# Designing a minibinder against a pentapeptide repeat protein

The binder covers a patch of short strands and loops near the N-terminus of a pentapeptide repeat-containing protein from Reyranella sp. A strand of the binder pairs with the target's backbone, and a helix lies alongside.

Target sequence: MYDFGARECSFRGVRFHGSTFTKAISKRVIVTRARFEACNFAFTDFSGVSLESCEFRTCRFLDTALFDVNLTDAVLRDCSLEKAEWERANLTRADLRGSTISGLNLAVLSGYAGLMIGESQQTELLERLGVSVNPD

Starting binder, 73 residues: GNPFPSEKTDDYAELIVRDKDGDVLIILQFDAKTQELAIPPIGDRDALSKNSELIAEGMKKFSDEVDELQANN

Predicted starting complex, target first:
Amino acid sequence: MYDFGARECSFRGVRFHGSTFTKAISKRVIVTRARFEACNFAFTDFSGVSLESCEFRTCRFLDTALFDVNLTDAVLRDCSLEKAEWERANLTRADLRGSTISGLNLAVLSGYAGLMIGESQQTELLERLGVSVNPD
Amino acid sequence: GNPFPSEKTDDYAELIVRDKDGDVLIILQFDAKTQELAIPPIGDRDALSKNSELIAEGMKKFSDEVDELQANN
């Protein structure tokens, strides 16, 4: 169950405030679980934002800054992530199946344990790390 | 009443989503000078979930206002 959703919105070029999708109550942070469908985040800046457990379906993230973003348990299905910038992002248990992830370098992430990918994404990730994938 | 009261200046936009009882569900804020968008959390999770379609409508109206501000700045 998600706390709120958005469909077919454009947020091109905006920078998300670091407390967006979170609320601090005394010494505790509460995460807002948002769902975005068919939204345009091209050229946005999510750096340092928590997107934990948020869902993005059929969204565009062209040239999006995701530095230090928390995507733990997030779903990014059928999204376009061309030229996204991933340094220190946390993708622990995230689901990227169906998304274009060209340029994603696992070595720069802060975490990727349990990251879900489709078989069609395997070669691209390994080659980005410098591993040559060849037929037997 | 109006479920989407809003305020817009040359460089700022705010839109509030209210439920049928007039209670605030979320506030959407954008400052065109800094390009910063904020969603200060208001309302409880149950109220947000029960009003997901109303909130989606408000988000769409707000994104249109942001597009207008960005076109003018």
């Amino acid at each position: 169950m998600y706390d709120f959703g958005a469909r077919e919105c454009s947020f091109r070029g905006v920078r998300f405030h670091g407390s967006t999708f979170t609320k601090a109550i005394s010494k505790r942070v509460i995460v807002t679980r948002a769902r975005f469908e068919a939204c345009n985040f091209a050229f946005t800046d999510f750096s340092g934002v928590s997107l934990e457990s948020c869902e993005f379906r059929t969204c565009r993230f062209l040239d999006t800054a995701l530095f230090d973003v928390n995507l733990t348990d997030a779903v990014l299905r059928d999204c376009s992530l061309e030229k996204a910038e991933w340094e220190r992002a946390n993708l622990t248990r995230a689901d990227l199946r169906g998304s274009t992830i060209s340029g994603l370098n696992l070595a720069v992430l802060s975490g990727y344990a349990g990251l879900m990918i489709g078989e069609s994404q395997q070669t691209e990730l390994l080659e980005r790390l410098g591993v040559s994938v060849n037929p037997d | 009443g109006n479920p989407f009261p809003s305020e817009k200046t040359d460089d700022y936009a705010e839109l509030i989503v209210r439920d049928k009882d007039g209670d605030v569900l979320i506030i959407l804020q954008f400052d065109a000078k800094t390009q910063e968008l904020a969603i200060p959390p208001i309302g409880d999770r149950d109220a947000l979930s029960k009003n997901s379609e109303l909130i989606a409508e408000g988000m769409k109206k707000f994104s249109d206002e942001v597009d207008e501000l960005q076109a003018n700045n």

All structures here are predicted, and every binding outcome is computed from them rather than measured. Each round edits the parent, the best binder so far.

## Round 1

Q: Binder I39 rests on target T20 and F21, L48 touches target D3, and E53 forms a salt bridge with target R7. Do I39M, L48Y and E53K strengthen the predicted hold?

A: No, predicted binding gets much weaker, and no reliable pose emerges. Lysine may repel target R7, though any of the edits could be responsible.

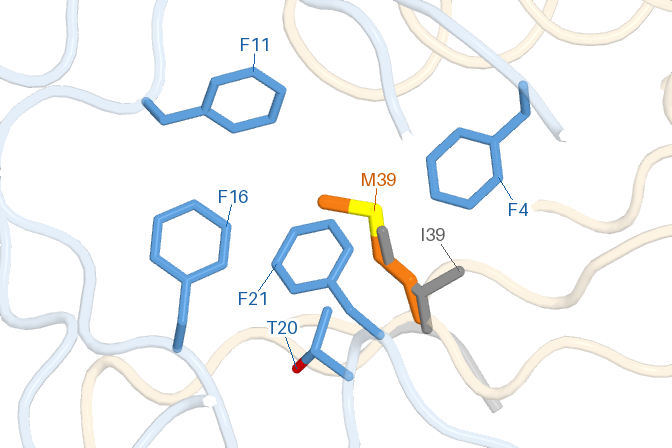
I39M near target F16, T20 and F21, with the old side chain gray, the new one orange and target residues blue. In every panel, a dashed line is a polar contact in that particular model; the description keeps to bonds found in a majority of the models.

## Round 2

Q: Binder L37, on the pairing strand, packs against target F11, V14 and F16, while I55 contacts target F4. Which way do L37H and I55E move predicted binding?

A: Sharply downward, with no dependable pose. Both put polar groups against hydrophobic surface, a plausible cost.

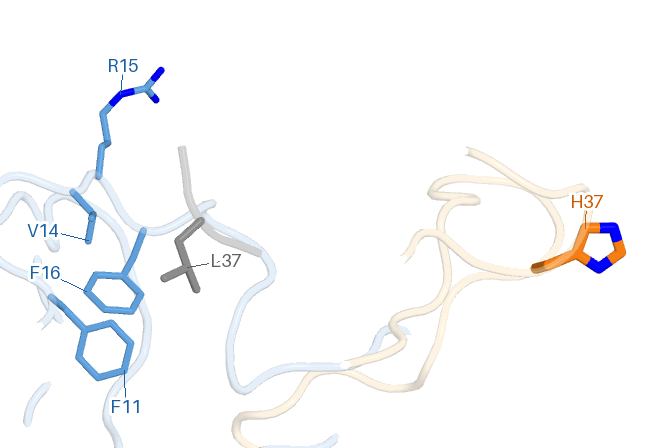
L37H, laid onto the parent's pose, with target F11, V14 and F16.

## Round 3

Q: In the binder's helix, L48 touches target D3, and S63 meets target C9 and F11. Are L48H and S63F positive, negative or null for predicted affinity?

A: Strongly negative, most likely. The model cannot place the binder with confidence. A phenyl ring may not fit where serine sat, but its effect is not isolated.

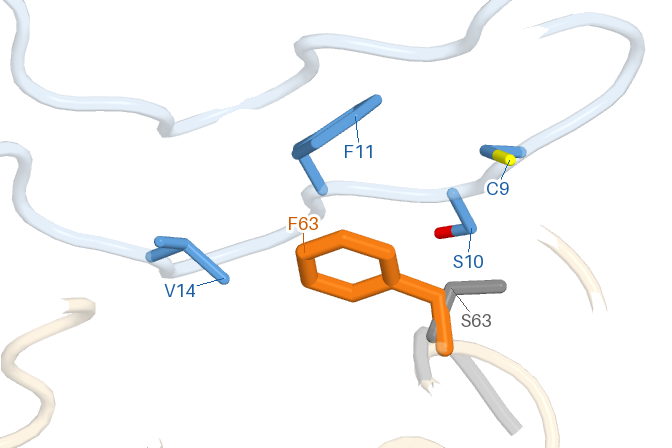
S63F beside target C9, S10 and F11.

## Round 4

Q: Binder L37 covers target F11, V14 and F16, L48 meets target D3, and Q70 hydrogen-bonds to the target's R12 backbone. Do L37I, L48M and Q70D tighten modelled binding?

A: No, it weakens greatly, leaving the pose uncertain. Aspartate cannot donate a hydrogen bond as glutamine does, and the leucine replacements may fit poorly despite staying hydrophobic.

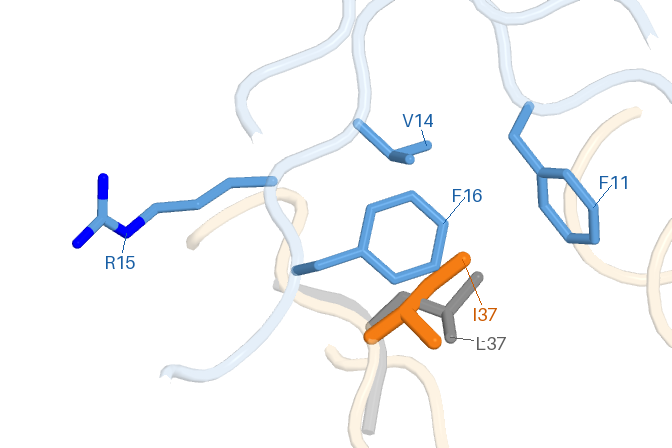
L37I with target F11, V14 and F16.

## Round 5

Q: Binder Q35 pairs with the target's R15 backbone, G43 has no steady contact, and S49 hydrogen-bonds to the backbone of target Y2 and D3. Which direction does predicted binding take with Q35R, G43A and S49R?

A: Upward, and this becomes the parent. Binder R35 keeps the pairing and adds a hydrogen bond to the target's G13 backbone, while A43 grazes target K23. Binder R49 packs on target M1 and forms a salt bridge with target D3. These gains presumably outweigh having the new arginines near target R15 and R33.

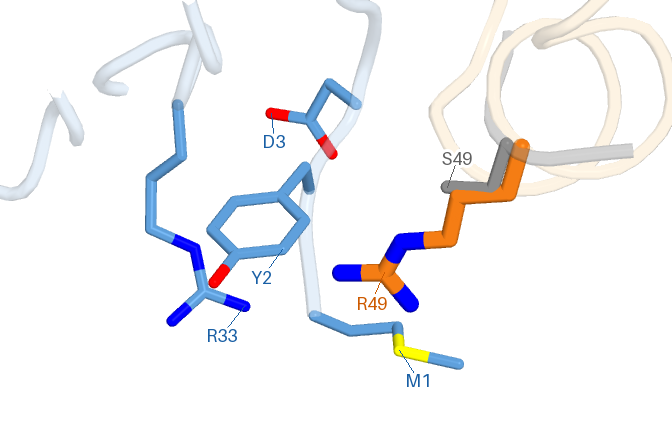
S49R among target M1, Y2, D3 and R33.

## Round 6

Q: Binder P5 has no steady target contact, and I42 only brushes target K23. How do P5Y and I42V rate for predicted affinity?

A: Positive, most likely, and both are kept. Binder Y5 still makes no steady contact, but the V42 backbone hydrogen-bonds to target K23. Binder I39 gains backbone hydrogen bonds to target T20 and F21, suggesting a better-seated loop.

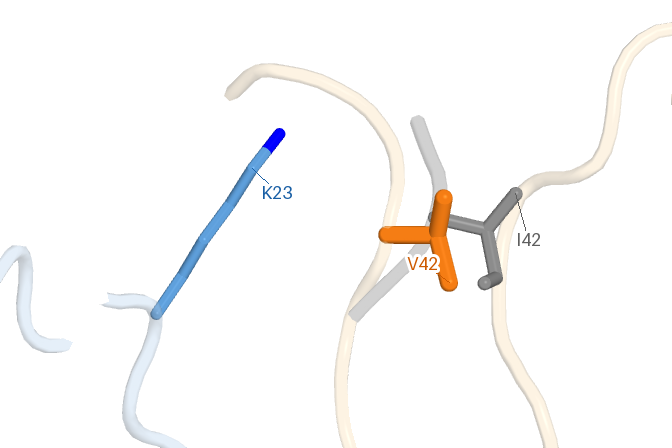
I42V next to target K23.

## Round 7

Q: Binder L48 lies against target D3 and F4, while K60 packs on target C9 and hydrogen-bonds to the target's E8 backbone. Do L48F and K60E improve the predicted grip?

A: No, it becomes far weaker, with no trustworthy pose. Glutamate cannot donate lysine's hydrogen bond and brings negative charge near target E8. The phenylalanine may also crowd the interface.

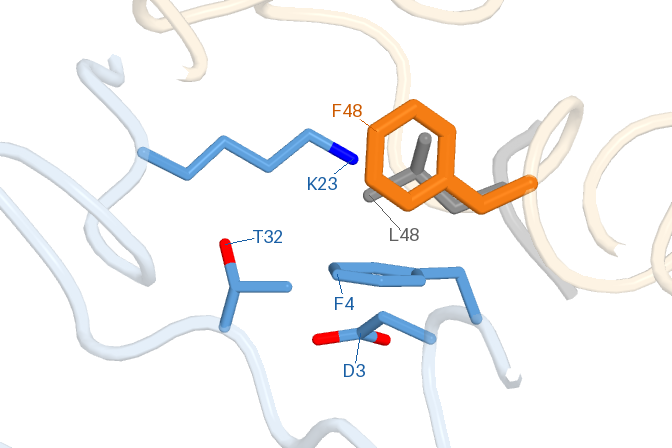
L48F with target D3, F4, K23 and T32.

## Round 8

Q: Binder L37 sits on target F11, V14 and F16, and M59 on target A6 and F36. Where do L37V and M59V send modelled binding?

A: Downward. Binder V37 loses target F11, V59 trades target F36 for F4, and I39 loses its backbone hydrogen bonds. The shorter side chains probably fill the interface less well.

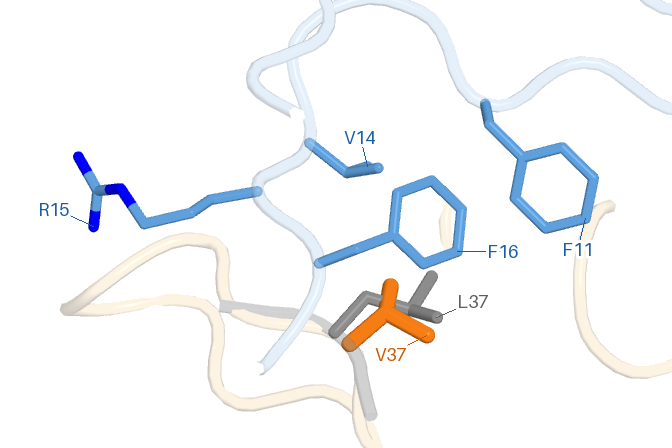
L37V with target F11, V14 and F16.

## Round 9

Q: Binder F30 packs on target V14, and E36 on target H17. Are F30Q and E36F positive, negative or null for expected affinity?

A: Strongly negative, most likely, and no convincing pose results. Losing F30 may disturb both a hydrophobic contact and the binder's own core, though E36F could contribute.

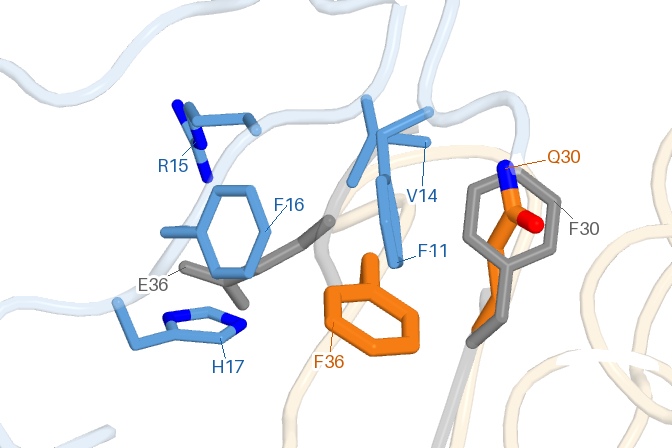
E36F and F30Q near target V14, R15 and H17.

## Round 10

Q: In the binder's loop, P41 packs on target F21, T22 and T32, and D44 skims target K23. Do P41E and D44E strengthen predicted binding?

A: Yes, and both carry forward. Binder E41 has no steady contact, E44 still skims target K23, and I39 loses target F21 and its backbone hydrogen bonds. Binder R49 gains a hydrogen bond to the target's Y2 backbone, but the contacts do not readily explain the improvement.

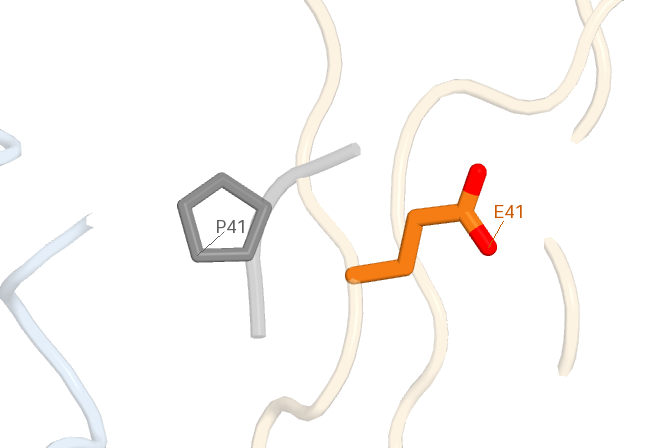
P41E, with the old binder laid onto the new pose and no target residue close enough to draw.

## Round 11

Q: Binder R35 hydrogen-bonds to the backbone of target G13 and R15, and K60 to that of target E8. Which way does predicted binding shift with R35T and K60N?

A: Downward. Binder T35 keeps the pairing with target R15, and N60 packs on target C9 as lysine did. The bonds to target G13 and E8 disappear, perhaps because these side chains lack the reach.

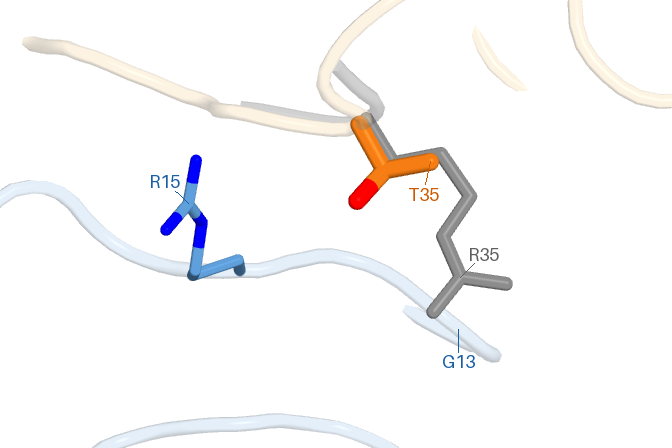
R35T beside target G13 and R15.

## Round 12

Q: Binder R49 engages target M1, Y2 and D3, and I55 packs on target F4. How do R49S and I55H rate for modelled affinity?

A: Negative, most likely. Binder H55 keeps target F4 and adds a hydrogen bond to the target's G5 backbone, but S49 makes no steady contact. Binder L37 and R45 also lose hydrogen bonds. The missing salt bridge to target D3 is a plausible cause.

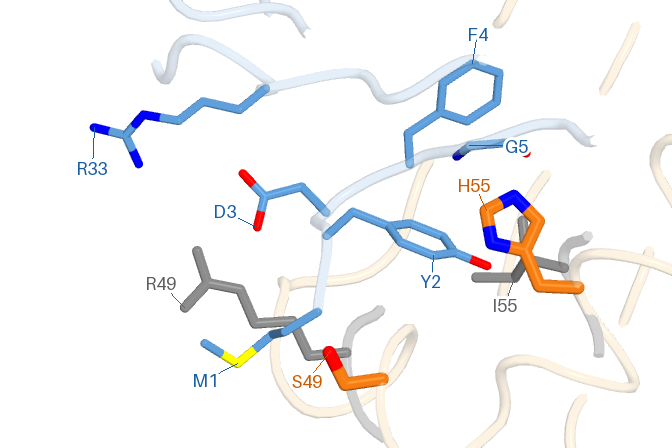
I55H and R49S with target M1, Y2, D3, F4 and G5.

## Round 13

Q: Binder E36 touches target H17, L37 covers target F11, V14 and F16, and K60 contacts target E8 and C9. Do E36S, L37Q and K60N firm up the predicted hold?

A: No, it weakens drastically, and no pose is reliable. K60N still allowed a pose in round 11, so suspicion falls on the strand edits, especially a polar glutamine facing hydrophobic surface.

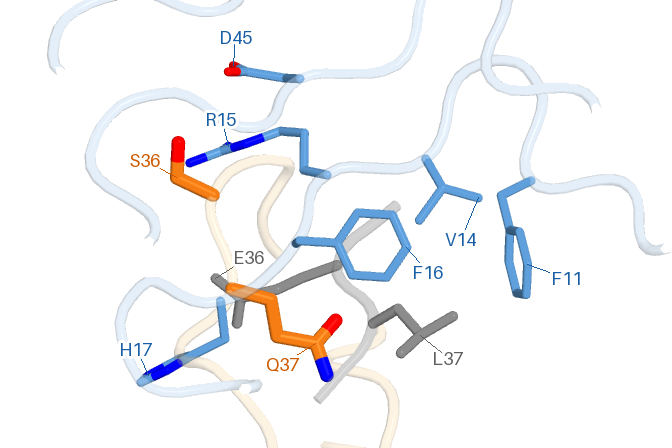
L37Q and E36S, laid onto the parent's pose, with target F11, V14, F16 and H17.

## Round 14

Q: Binder R35 hydrogen-bonds to target G13 and R15, and R49 contacts target M1, Y2 and D3. In which direction do R35N and R49Y take expected binding?

A: Downward. Binder N35 preserves arginine's hydrogen bonds, whereas Y49 retains only the packing on target M1. This points to the lost polar contacts at binder position 49.

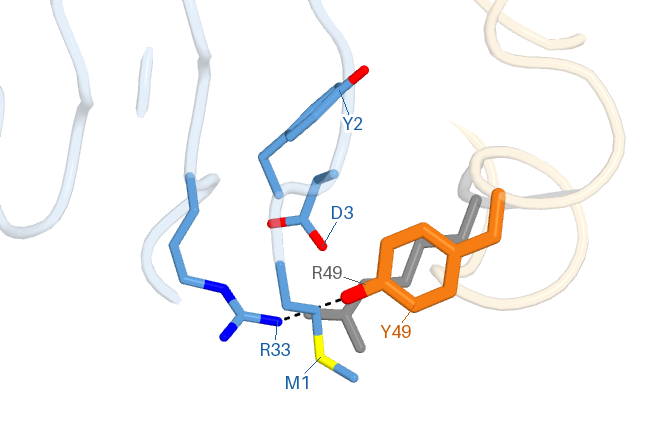
R49Y among target M1, Y2, D3 and R33.

## Round 15

Q: Binder L37 packs on target F11, V14 and F16 and pairs with the backbone of target R15 and H17, while M59 touches target A6. Are L37T and M59W positive, negative or null for predicted affinity?

A: Strongly negative, most likely. Binder T37 keeps only target F16 and the R15 pairing. Binder W59 spreads over target F4, A6 and F11, but this apparently cannot replace leucine's packing, and its bulk may itself be costly.

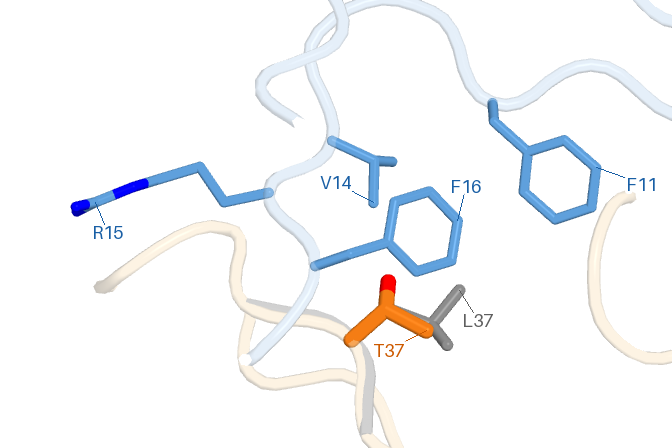
L37T with target F11, V14, R15 and F16.

## Round 16

Q: Binder L37 lies on target F11, V14 and F16, and R49 forms a salt bridge with target D3. Do L37I and R49E strengthen modelled binding?

A: No, it gets weaker. Binder I37 retains the packing but swaps the backbone bond to target H17 for one to T20. Binder E49 hardly reaches target M1, Y2 and D3, probably because D3 repels it.

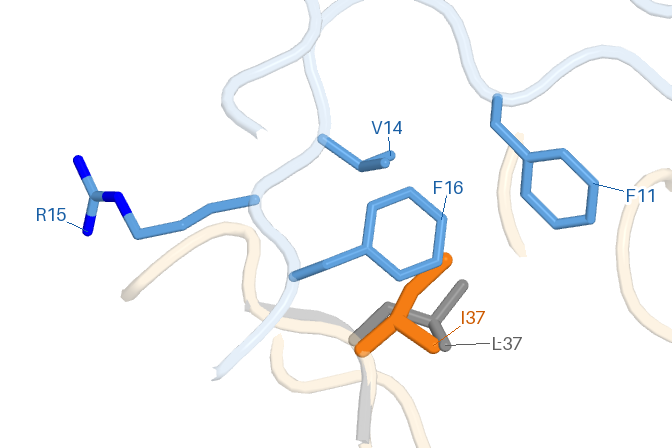
L37I against target F11, V14, R15 and F16.

## Round 17

Q: Binder L37 packs against target F11, V14 and F16, and A38 lightly touches target H17 and T20. Which way does predicted binding go with L37K and A38V?

A: Steeply downward, with no credible pose. Burying a charged lysine against hydrophobic residues is the likely problem, although valine may add crowding.

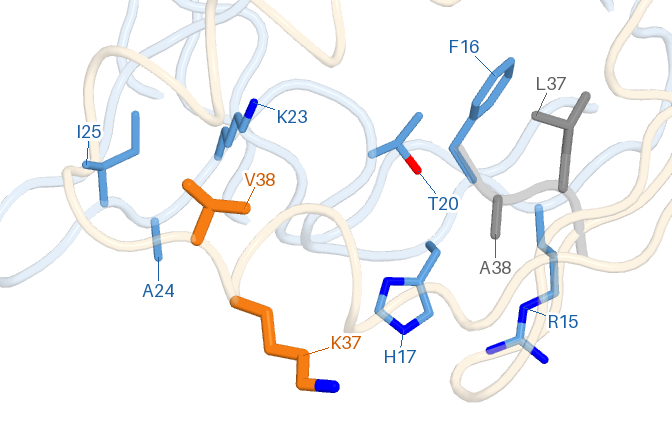
L37K and A38V, laid onto the parent's pose, with target F16, H17 and T20.

## Round 18

Q: Binder R45 forms a salt bridge with target D3 and a hydrogen bond to the target's V31 backbone, while D67 grazes target S10. How do R45L and D67E rate for predicted affinity?

A: Negative, most likely. Binder E67 still grazes target S10. Binder L45 packs on target D3 but forms neither polar bond, and R49 loses its hydrogen bond to target Y2. Removing the arginine probably explains the decline.

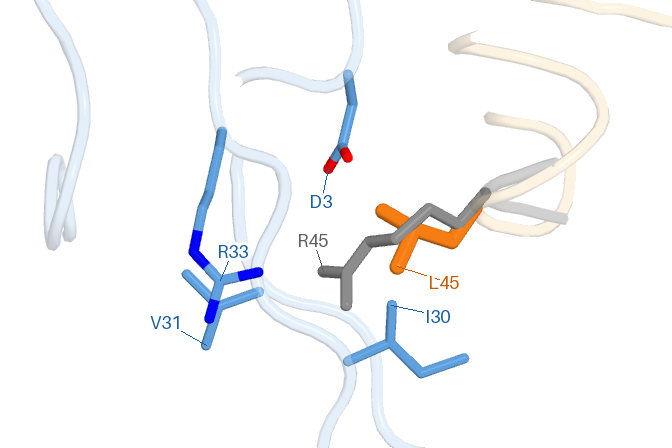
R45L with target D3, I30, V31 and R33.

## What this target wants

The best design comes from round 10 and carries P5Y, Q35R, P41E, I42V, G43A, D44E and S49R. It has a confidently modelled interface and is predicted to bind far better than the start.

Final binder: GNPFYSEKTDDYAELIVRDKDGDVLIILQFDAKTRELAIPEVAERDALRKNSELIAEGMKKFSDEVDELQANN

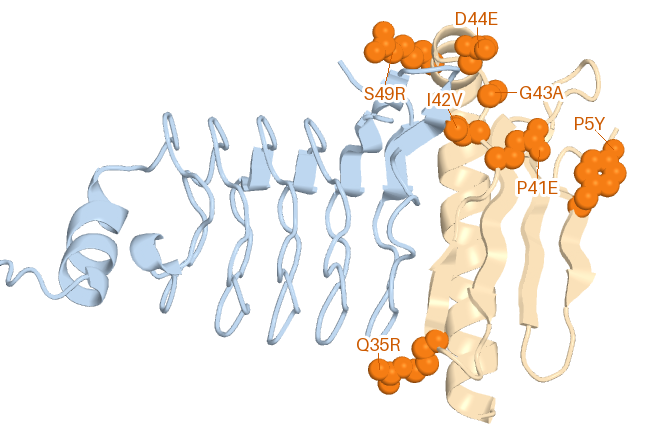
The whole final complex, with the target pale blue, the binder pale orange and side chains that differ from the start as orange spheres.

Every round combines edits, so preferences at single positions are inferences. The predictions favor a binder strand paired with the backbone of target R15 and H17, with leucine at binder position 37 covering target F11, V14 and F16. Hydrophobic binder residues F30, I55 and M59 extend the packing over target V14, F4 and A6.

They also favor arginines at binder positions 45 and 49, both bridging to target D3 despite nearby target R33. Hydrogen-bond donors at binder positions 35, 60 and 70 reach the backbone of target G13, E8 and R12.

The predictions disfavor shorter, beta-branched, polar or charged residues at binder position 37, removing either arginine near target D3, and replacing binder K60. Binder L48 is also best kept, since every variant that changes it lacks a reliable pose.